User: The target is a DUF3024 domain-containing protein from Pseudonocardia: MPMPKEYQPLLSRWCAERVPEQARGSLQVAYTIHGDEITIVERRPPTYPELNSAWSATPVARLRYNAPEKGLWRIYLPTGGDEPGWKRYDHSPASTLEPLLDEIAADPTSIFWG

The starting antibody Fv is: VH: QVQLQESGPGLVKPSETLSLTCTVSGFSVSAYNKHWVRQAPGKGLEWLGVIRRSGSTSYNTPFTSRLTISVDTSKNQFSLKLSSVTAADTAVYYCARGYRSGLGHWGQGTLVTVSS VL: EIVLTQSPDFQSVTPKEKVTITCRASQSVDFLLHWYQQKPDQSPKLLIKHASQLLSGIPSRFSGSGSGTDFTLTINSLEAEDAATYYCQQQNQLPLTFGQGTKLEIK

Computed backbone of the complex, before any changes:
Amino acid sequence: MPMPKEYQPLLSRWCAERVPEQARGSLQVAYTIHGDEITIVERRPPTYPELNSAWSATPVARLRYNAPEKGLWRIYLPTGGDEPGWKRYDHSPASTLEPLLDEIAADPTSIFWG
Amino acid sequence: QVQLQESGPGLVKPSETLSLTCTVSGFSVSAYNKHWVRQAPGKGLEWLGVIRRSGSTSYNTPFTSRLTISVDTSKNQFSLKLSSVTAADTAVYYCARGYRSGLGHWGQGTLVTVSS
Amino acid sequence: EIVLTQSPDFQSVTPKEKVTITCRASQSVDFLLHWYQQKPDQSPKLLIKHASQLLSGIPSRFSGSGSGTDFTLTINSLEAEDAATYYCQQQNQLPLTFGQGTKLEIK
């Protein structure tokens, strides 16, 4: 199902707003879209750049279409280590995208960002 | 490499303000959620509050009127102020850093005694 | 607020024994339950997050299980260095809360 074109600038701006000015050298927030899923990732520089120059990409949250014909999404939390499963975040009902992004940003119990 | 260290007065008089600073190294305070936890002598752990990397705060219910957590990004520090202290506020105070779920890194703790 | 009740409060144990500590939540915390170890005069150390995910560097003799309201920390073959107080902590709802602790001593 194609994403509304306004979601990409929304997500890009939202991701940029997650990174404080002082942290930009050591932190990025990005998103990926794969089918009907948006994955928010956090990227940090490698510990040993002389051995590996690639920044990490750690999942923070996933948004999945719950009812795509109604534009409704749900938030999922990563569970587990290197290959995380995904478990539904039950503190938010299915919703349009922006309130769910607000919930992830607010991080009420400090589980998305730490 | 990641380190947190509490500092501040070890003795505070009743009714005054307890003020502590957590100095961190190995990470930017701007990039993580930051917590304060305390432990009264011989007692368990009590979560006091968090300041998120967004700057928003949440405090444990008994402390909402007395507790302030703040950040000084230029010094890579975050701080706790607890006003109107009593002997019940005598505890070891810990600063801690989250990284997604759980408090993965803790300071060494500093004992604060509230006494005349 | 969610109350976590640990059992037992205290246990004197012999090395190489299996030790089981339980944590019961007053309401569901789903999988958002963590375990910490605190040795005398030290800060707490995160052992297990999300009920069962062992942190890197933690010995495999530690394991965790449970979901909802009932959780268990297991030390399969106790070593002397495991003498400590163990706390569960929930992160499903603010305020974040800890159990009252379980103190393990070596006989």
């Amino acid at each position: 199902m194609p994403m509304p074109k306004e979601y990409q600038p929304l997500l890009s701006r939202w991701c940029a707003e997650r990174v404080p000015e002082q942290a930009r050298g050591s932190l990025q927030v990005a998103y990926t879209i794969h089918g009907d899923e948006i994955t928010i990732v956090e990227r940090r520089p490698p510990t040993y750049p002389e051995l590996n120059s690639a920044w990490s990409a750690t999942p923070v949250a996933r948004l999945r279409y719950n009812a795509p014909e109604k534009g409704l999404w749900r938030i999922y939390l990563p569970t587990g280590g290197d290959e995380p499963g995904w478990k539904r975040y039950d503190h938010s009902p299915a919703s349009t995208l922006e309130p769910l992004l607000d919930e992830i940003a607010a991080d009420p119990t400090s589980i998305f960002w730490g | 490499q990641v380190q947190l260290q509490e500092s501040g007065p070890g003795l505070v008089k009743p009714s005054e303000t307890l003020s502590l600073t957590c100095t961190v190294s190995g990470f930017s305070v701007s990039a993580y959620n930051k917590h304060w936890v305390r432990q009264a002598p011989g007692k368990g752990l009590e979560w006091l509050g968090v300041i998120r990397r967004s700057g928003s705060t949440s405090y444990n219910t008994p402390f909402t009127s007395r507790l302030t957590i703040s950040v000084d990004t230029s010094k890579n520090q975050f701080s706790l102020k607890l006003s109107s202290v009593t002997a019940a506020d005598t505890a070891v105070y810990y600063c801690a850093r989250g990284y997604r779920s759980g408090l993965g890194h803790w300071g060494q703790g500093t004992l604060v005694t509230v006494s005349s | 607020e969610i109350v976590l009740t640990q059992s037992p409060d205290f246990q004197s144990v012999t090395p190489k024994e299996k030790v089981t500590i339980t944590c019961r939540a007053s309401q569901s915390v789903d999988f958002l339950l963590h375990w910490y170890q605190q040795k005398p005069d030290q800060s707490p150390k995160l052992l297990i997050k999300h009920a069962s995910q062992l942190l890197s560097g933690i010995p495999s003799r530690f394991s965790g299980s449970g979901s909802g309201t009932d959780f268990t920390l297991t030390i399969n073959s106790l070593e002397a260095e495991d003498a400590a107080t163990y706390y569960c902590q929930q992160q499903n709802q603010l305020p974040l809360t800890f159990g009252q602790g379980t103190k393990l001593e070596i006989k």

How does it sit on the target?

Model: Numbering runs sequentially along each chain; H: and L: mark the heavy and light chains, and target residues have no prefix. The heavy loops meet Glu42, Arg44 and the C-terminal stretch from Ala106 to Gly114. The light chain shares that stretch and reaches Thr79, Lys87 and His91. All structures and effects on binding here are computed, not measured.

User: What does H:S101V/L:H50I do?

Model: H:Ser101 only grazes Ile111, as L:His50 does Pro78. The variant ranks worse than the start. Valine packs against Ile111 and isoleucine against Thr79, so the contacts don't explain the decline.

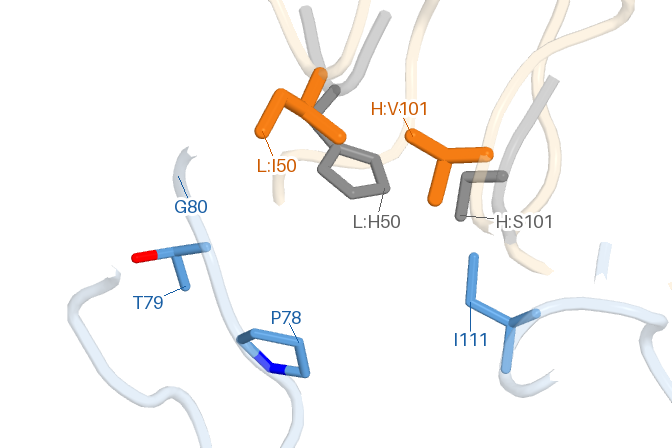
H:S101V/L:H50I near Pro78, Thr79 and Ile111, with old side chains gray, new ones orange and target residues blue. Here and below, any dashes link polar atoms that lie close in one sampled model; only those that persist from model to model count as bonds in the text.

User: And H:S28L/H:R100H?

Model: H:Ser28 has no steady partner, while H:Arg100 lies against Thr58 and shares a backbone hydrogen bond with Gly114. The pair is expected to enhance affinity and becomes the baseline. Leucine reaches Gln22 and Ala23, and histidine adds Glu42 to arginine's contacts, although H:Arg53 loses its salt bridge to Glu42. Added packing at either site could be responsible.

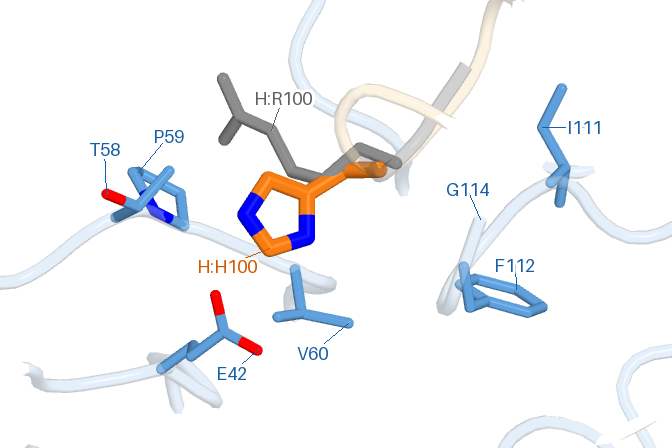
H:R100H beside Glu42, Thr58 and Gly114.

User: What about H:R97W/H:H100V?

Model: H:Arg97 sits near the similarly charged Arg44, and H:His100 touches Glu42, Thr58 and Gly114. This ranks far worse. No reliable pose emerges, so neither tryptophan's bulk nor the missing histidine can be singled out.

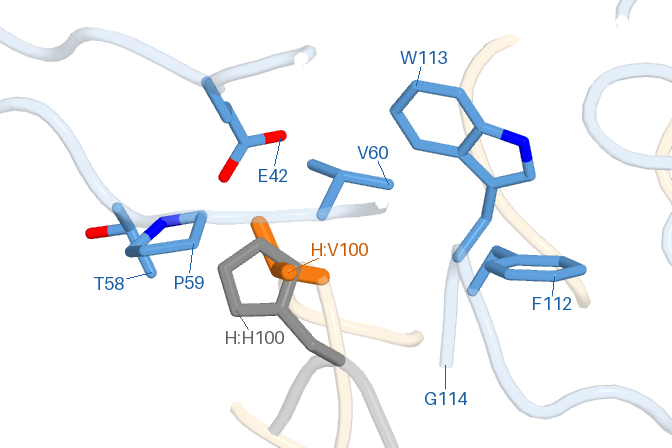
H:H100V with Glu42, Thr58 and Trp113.

User: How does H:N33Y/H:R53Y/L:D30K fare?

Model: H:Asn33 hydrogen-bonds to Asp107, Ser110 and the Trp113 backbone. H:Arg53 contacts Arg18 and Trp113, and L:Asp30 lies near the acidic Asp90. The variant is inferior by the score. H:Tyr33 keeps the Asp107 bond but loses the others, H:Tyr53 bonds to Glu42, and L:Lys30 meets Asp90. H:Arg52 also loses its bond to Pro108, so the rings may disturb their neighbours.

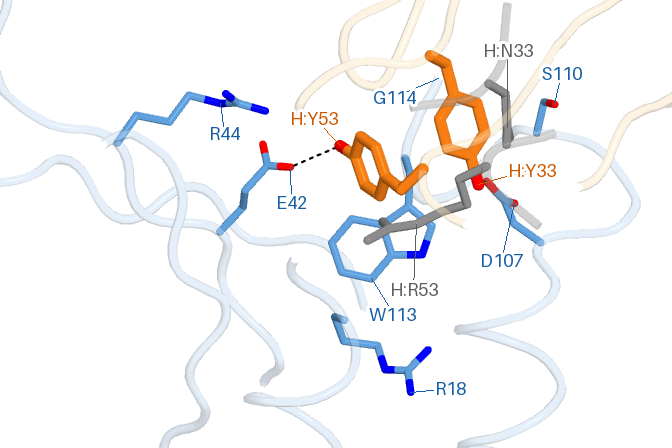
H:N33Y/H:R53Y among Arg18, Glu42, Asp107 and Trp113.

User: And H:N33V alone?

Model: Besides its hydrogen bonds, H:Asn33 rests against Ser110, Trp113 and Gly114. The substitution is predicted to boost binding and is carried forward. Valine gives up the side-chain bonds, still touches Trp113 and Gly114, and pairs its backbone with Gly114. H:Tyr32 now reaches Gly114 too. A compact nonpolar residue seems to seat the target's tail better.

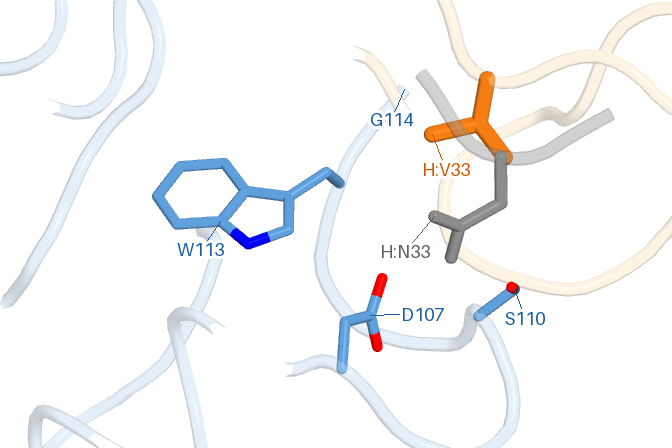
H:N33V beside Asp107, Ser110, Trp113 and Gly114.

User: What happens with H:S30T/H:A31V?

Model: H:Ser30 brushes Pro20, Gln22 and Ala23, and the H:Ala31 backbone bonds to Arg44. The pair is expected to reduce affinity. Threonine remains peripheral, while valine keeps the bond and adds Ala23 and Leu27. However, H:Arg53 loses Leu27 and H:Val33 loses Trp113, suggesting that the extra bulk displaces existing packing.

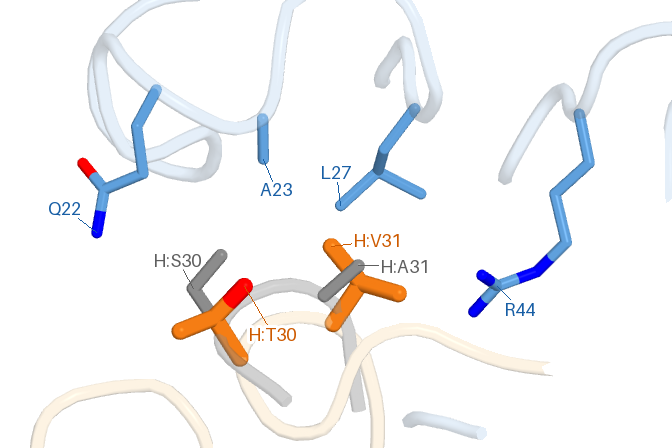
H:S30T/H:A31V near Gln22, Ala23, Leu27 and Arg44.

User: And H:V33Y/L:N92E?

Model: H:Val33 sits against Trp113 and Gly114, and L:Asn92 hydrogen-bonds to His91. The variant is far inferior by the score, with no dependable model of the complex. Tyrosine might crowd the tail, or glutamate might disrupt the His91 contact.

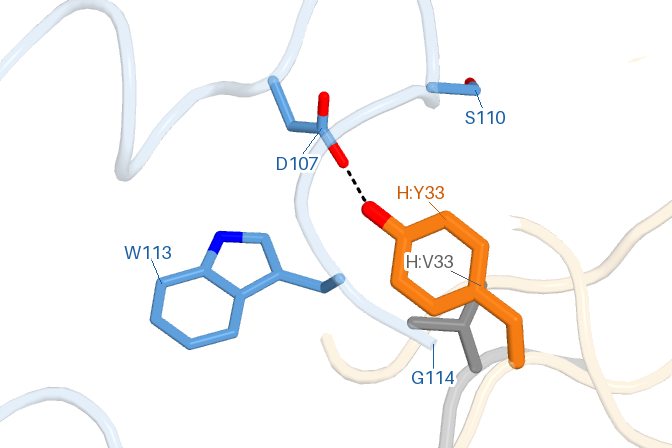
H:V33Y with Asp107, Ser110, Trp113 and Gly114.

User: What does H:S30A/H:L103M/L:D30S change?

Model: H:Ser30 is at the interface's edge, H:Leu103 has no steady target contact, and L:Asp30 is close to Asp90. This ranks better and becomes the baseline. Alanine skims Pro20 and Gln22, methionine stays off the target, and serine just reaches Lys87. Relief of repulsion from Asp90 is plausible, but no variant isolates it.

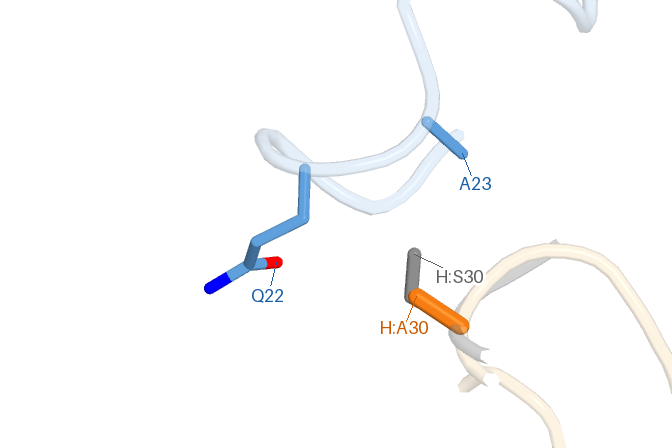
H:S30A near Gln22 and Ala23.

User: How about H:R52K/L:F31Y/L:L32G?

Model: H:Arg52 bonds to the backbones of Ala106, Asp107 and Pro108. L:Phe31 lies against Leu77, Thr79 and Lys87, and L:Leu32 against Ile111. The variant is predicted to diminish binding sharply. Lysine misses Pro108, tyrosine retains only Lys87, and glycine hardly reaches Ile111. Lysine cannot span carbonyls as arginine's broad guanidinium can, which may compound the lost light-chain packing.

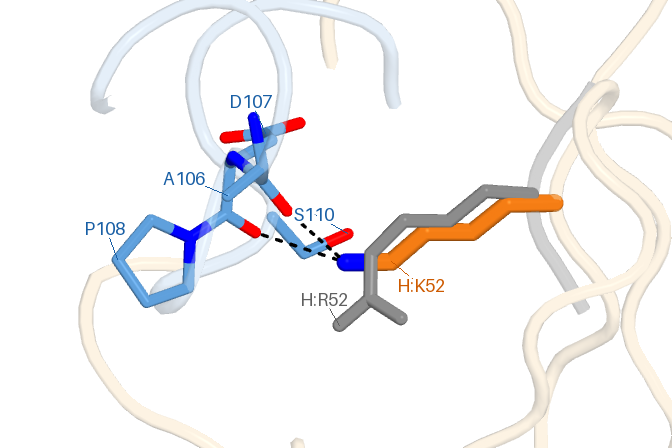
H:R52K beside Ala106, Asp107 and Pro108.

User: And L:S30W/L:L32I?

Model: L:Ser30 grazes Lys87, and L:Leu32 covers Ile111. The variant ranks about the same, so the baseline stays. Tryptophan spreads over Leu77, Lys87, Arg88 and Tyr89, while isoleucine only brushes Leu77 and Ile111. A gain and a loss may cancel, or both may matter little.

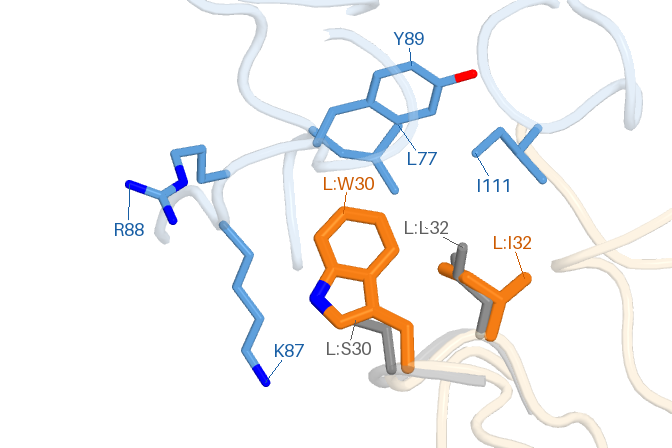
L:S30W/L:L32I with Leu77, Lys87, Tyr89 and Ile111.

User: What follows from H:R52Y/H:R53N?

Model: H:Arg52 holds the backbone from Ala106 to Pro108. In this baseline, H:Arg53 touches Leu27 and Trp113 and again forms a salt bridge with Glu42. The pair ranks far worse and yields no trustworthy pose. Losing the arginines' polar contacts is a likely cause, though their shares are unknown.

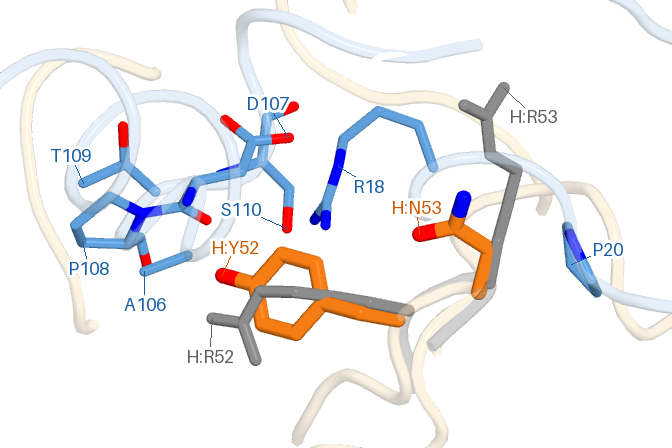
H:R52Y/H:R53N overlaid on the baseline's pose, near Arg18, Ala106, Asp107 and Pro108.

User: And H:H100L by itself?

Model: H:His100 now hydrogen-bonds to Glu42 and the backbones of Phe112 and Trp113, nestling among Glu42, Thr58, Trp113 and Gly114. The substitution is expected to reduce affinity greatly. Leucine retains only the backbone bond with Trp113. The site apparently suits a compact ring that both packs and hydrogen-bonds, which an aliphatic side chain cannot match.

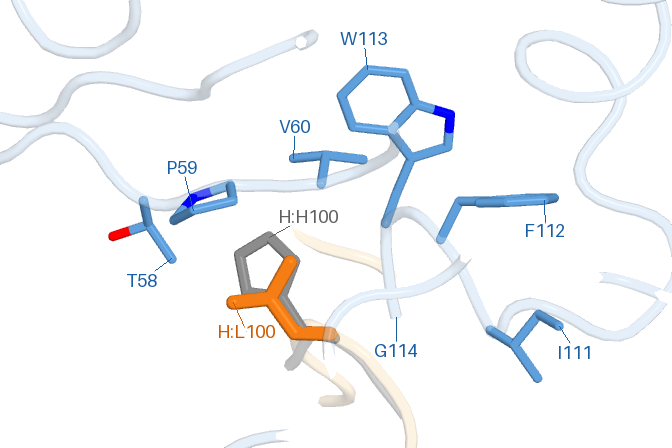
H:H100L among Thr58, Phe112, Trp113 and Gly114.

User: What about H:R53N/H:Y99S?

Model: H:Arg53 spans Leu27, Glu42 and Trp113, and H:Tyr99 rests on Gly114. This is far inferior by the score. Asparagine scarcely reaches arginine's partners, and the salt bridge disappears. Serine still touches Gly114, but H:Tyr32 loses its packing there and H:Val33 its backbone bond. Arginine's length and charge probably matter, though removing the tyrosine ring may contribute.

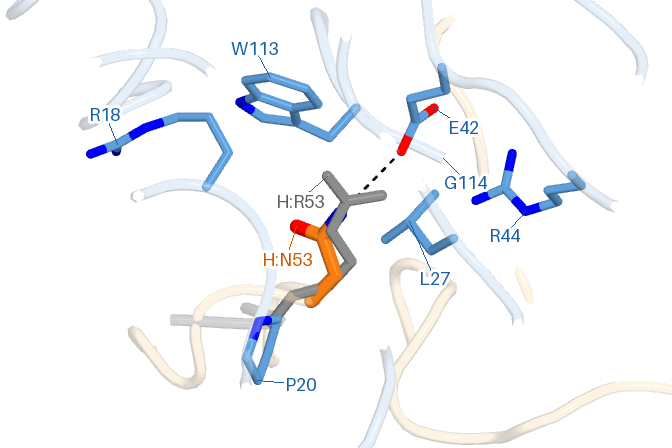
H:R53N near Leu27, Glu42 and Trp113.

User: How does H:A30S/H:V33N/L:Q53T compare?

Model: H:Ala30 skims Pro20 and Gln22, H:Val33 holds Gly114, and L:Gln53 lies against Gly80. The variant is predicted to diminish binding. Serine stays peripheral, asparagine regains Asp107 but stops packing against Gly114, and threonine adds a bond to the Thr79 backbone. L:Leu32 also loses Ile111. This fits the earlier preference for H:Val33, without isolating it.

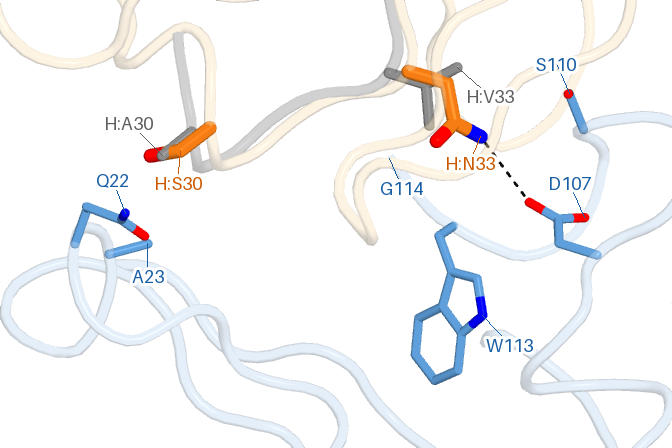
H:A30S/H:V33N with Gln22, Asp107 and Gly114.

User: And L:L32M?

Model: L:Leu32 packs against Ile111. Predicted binding is essentially unchanged, and the baseline keeps leucine. Methionine makes the same contact, suggesting that either nonpolar side chain serves.

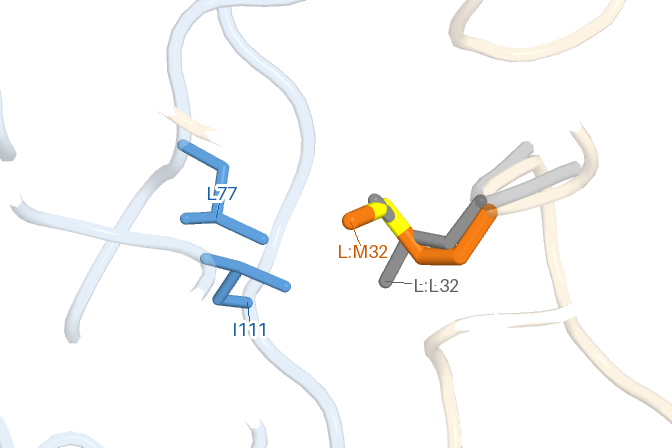
L:L32M beside Leu77 and Ile111.

User: Which design is best overall?

Model: The one carrying H:S28L/H:S30A/H:N33V/H:R100H/H:L103M/L:D30S, which ranks far better than the start and has a confidently predicted interface.

Its sequence is: VH: QVQLQESGPGLVKPSETLSLTCTVSGFLVAAYVKHWVRQAPGKGLEWLGVIRRSGSTSYNTPFTSRLTISVDTSKNQFSLKLSSVTAADTAVYYCARGYHSGMGHWGQGTLVTVSS VL: EIVLTQSPDFQSVTPKEKVTITCRASQSVSFLLHWYQQKPDQSPKLLIKHASQLLSGIPSRFSGSGSGTDFTLTINSLEAEDAATYYCQQQNQLPLTFGQGTKLEIK

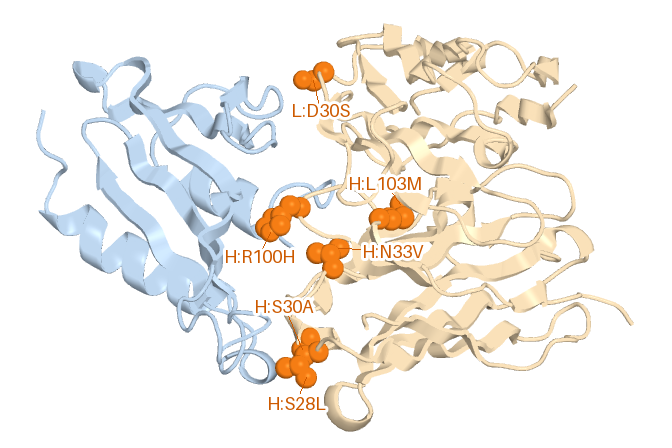
The final complex, with the target pale blue, the binder pale orange and side chains that differ from the start as orange spheres.

User: What does this target want from a binder?

Model: The predictions favor a close fit around its C-terminal tail. The clearest evidence, from single substitutions, supports a small nonpolar H:Val33 against Gly114 and the polar ring of H:His100 between Glu42 and the tail. Combined substitutions suggest keeping long, positively charged side chains: H:Arg52 for the Ala106 to Pro108 backbone, and H:Arg53 for Glu42 and Trp113. They also point to an aromatic L:Phe31, a nonpolar residue such as L:Leu32 over Ile111, and perhaps no acid facing Asp90.

The predictions disfavor an aliphatic replacement for H:His100 and, less certainly, tyrosine in place of H:Val33 or the loss of either arginine. Extra contacts alone are a poor guide, since several variants gain them and still rank worse.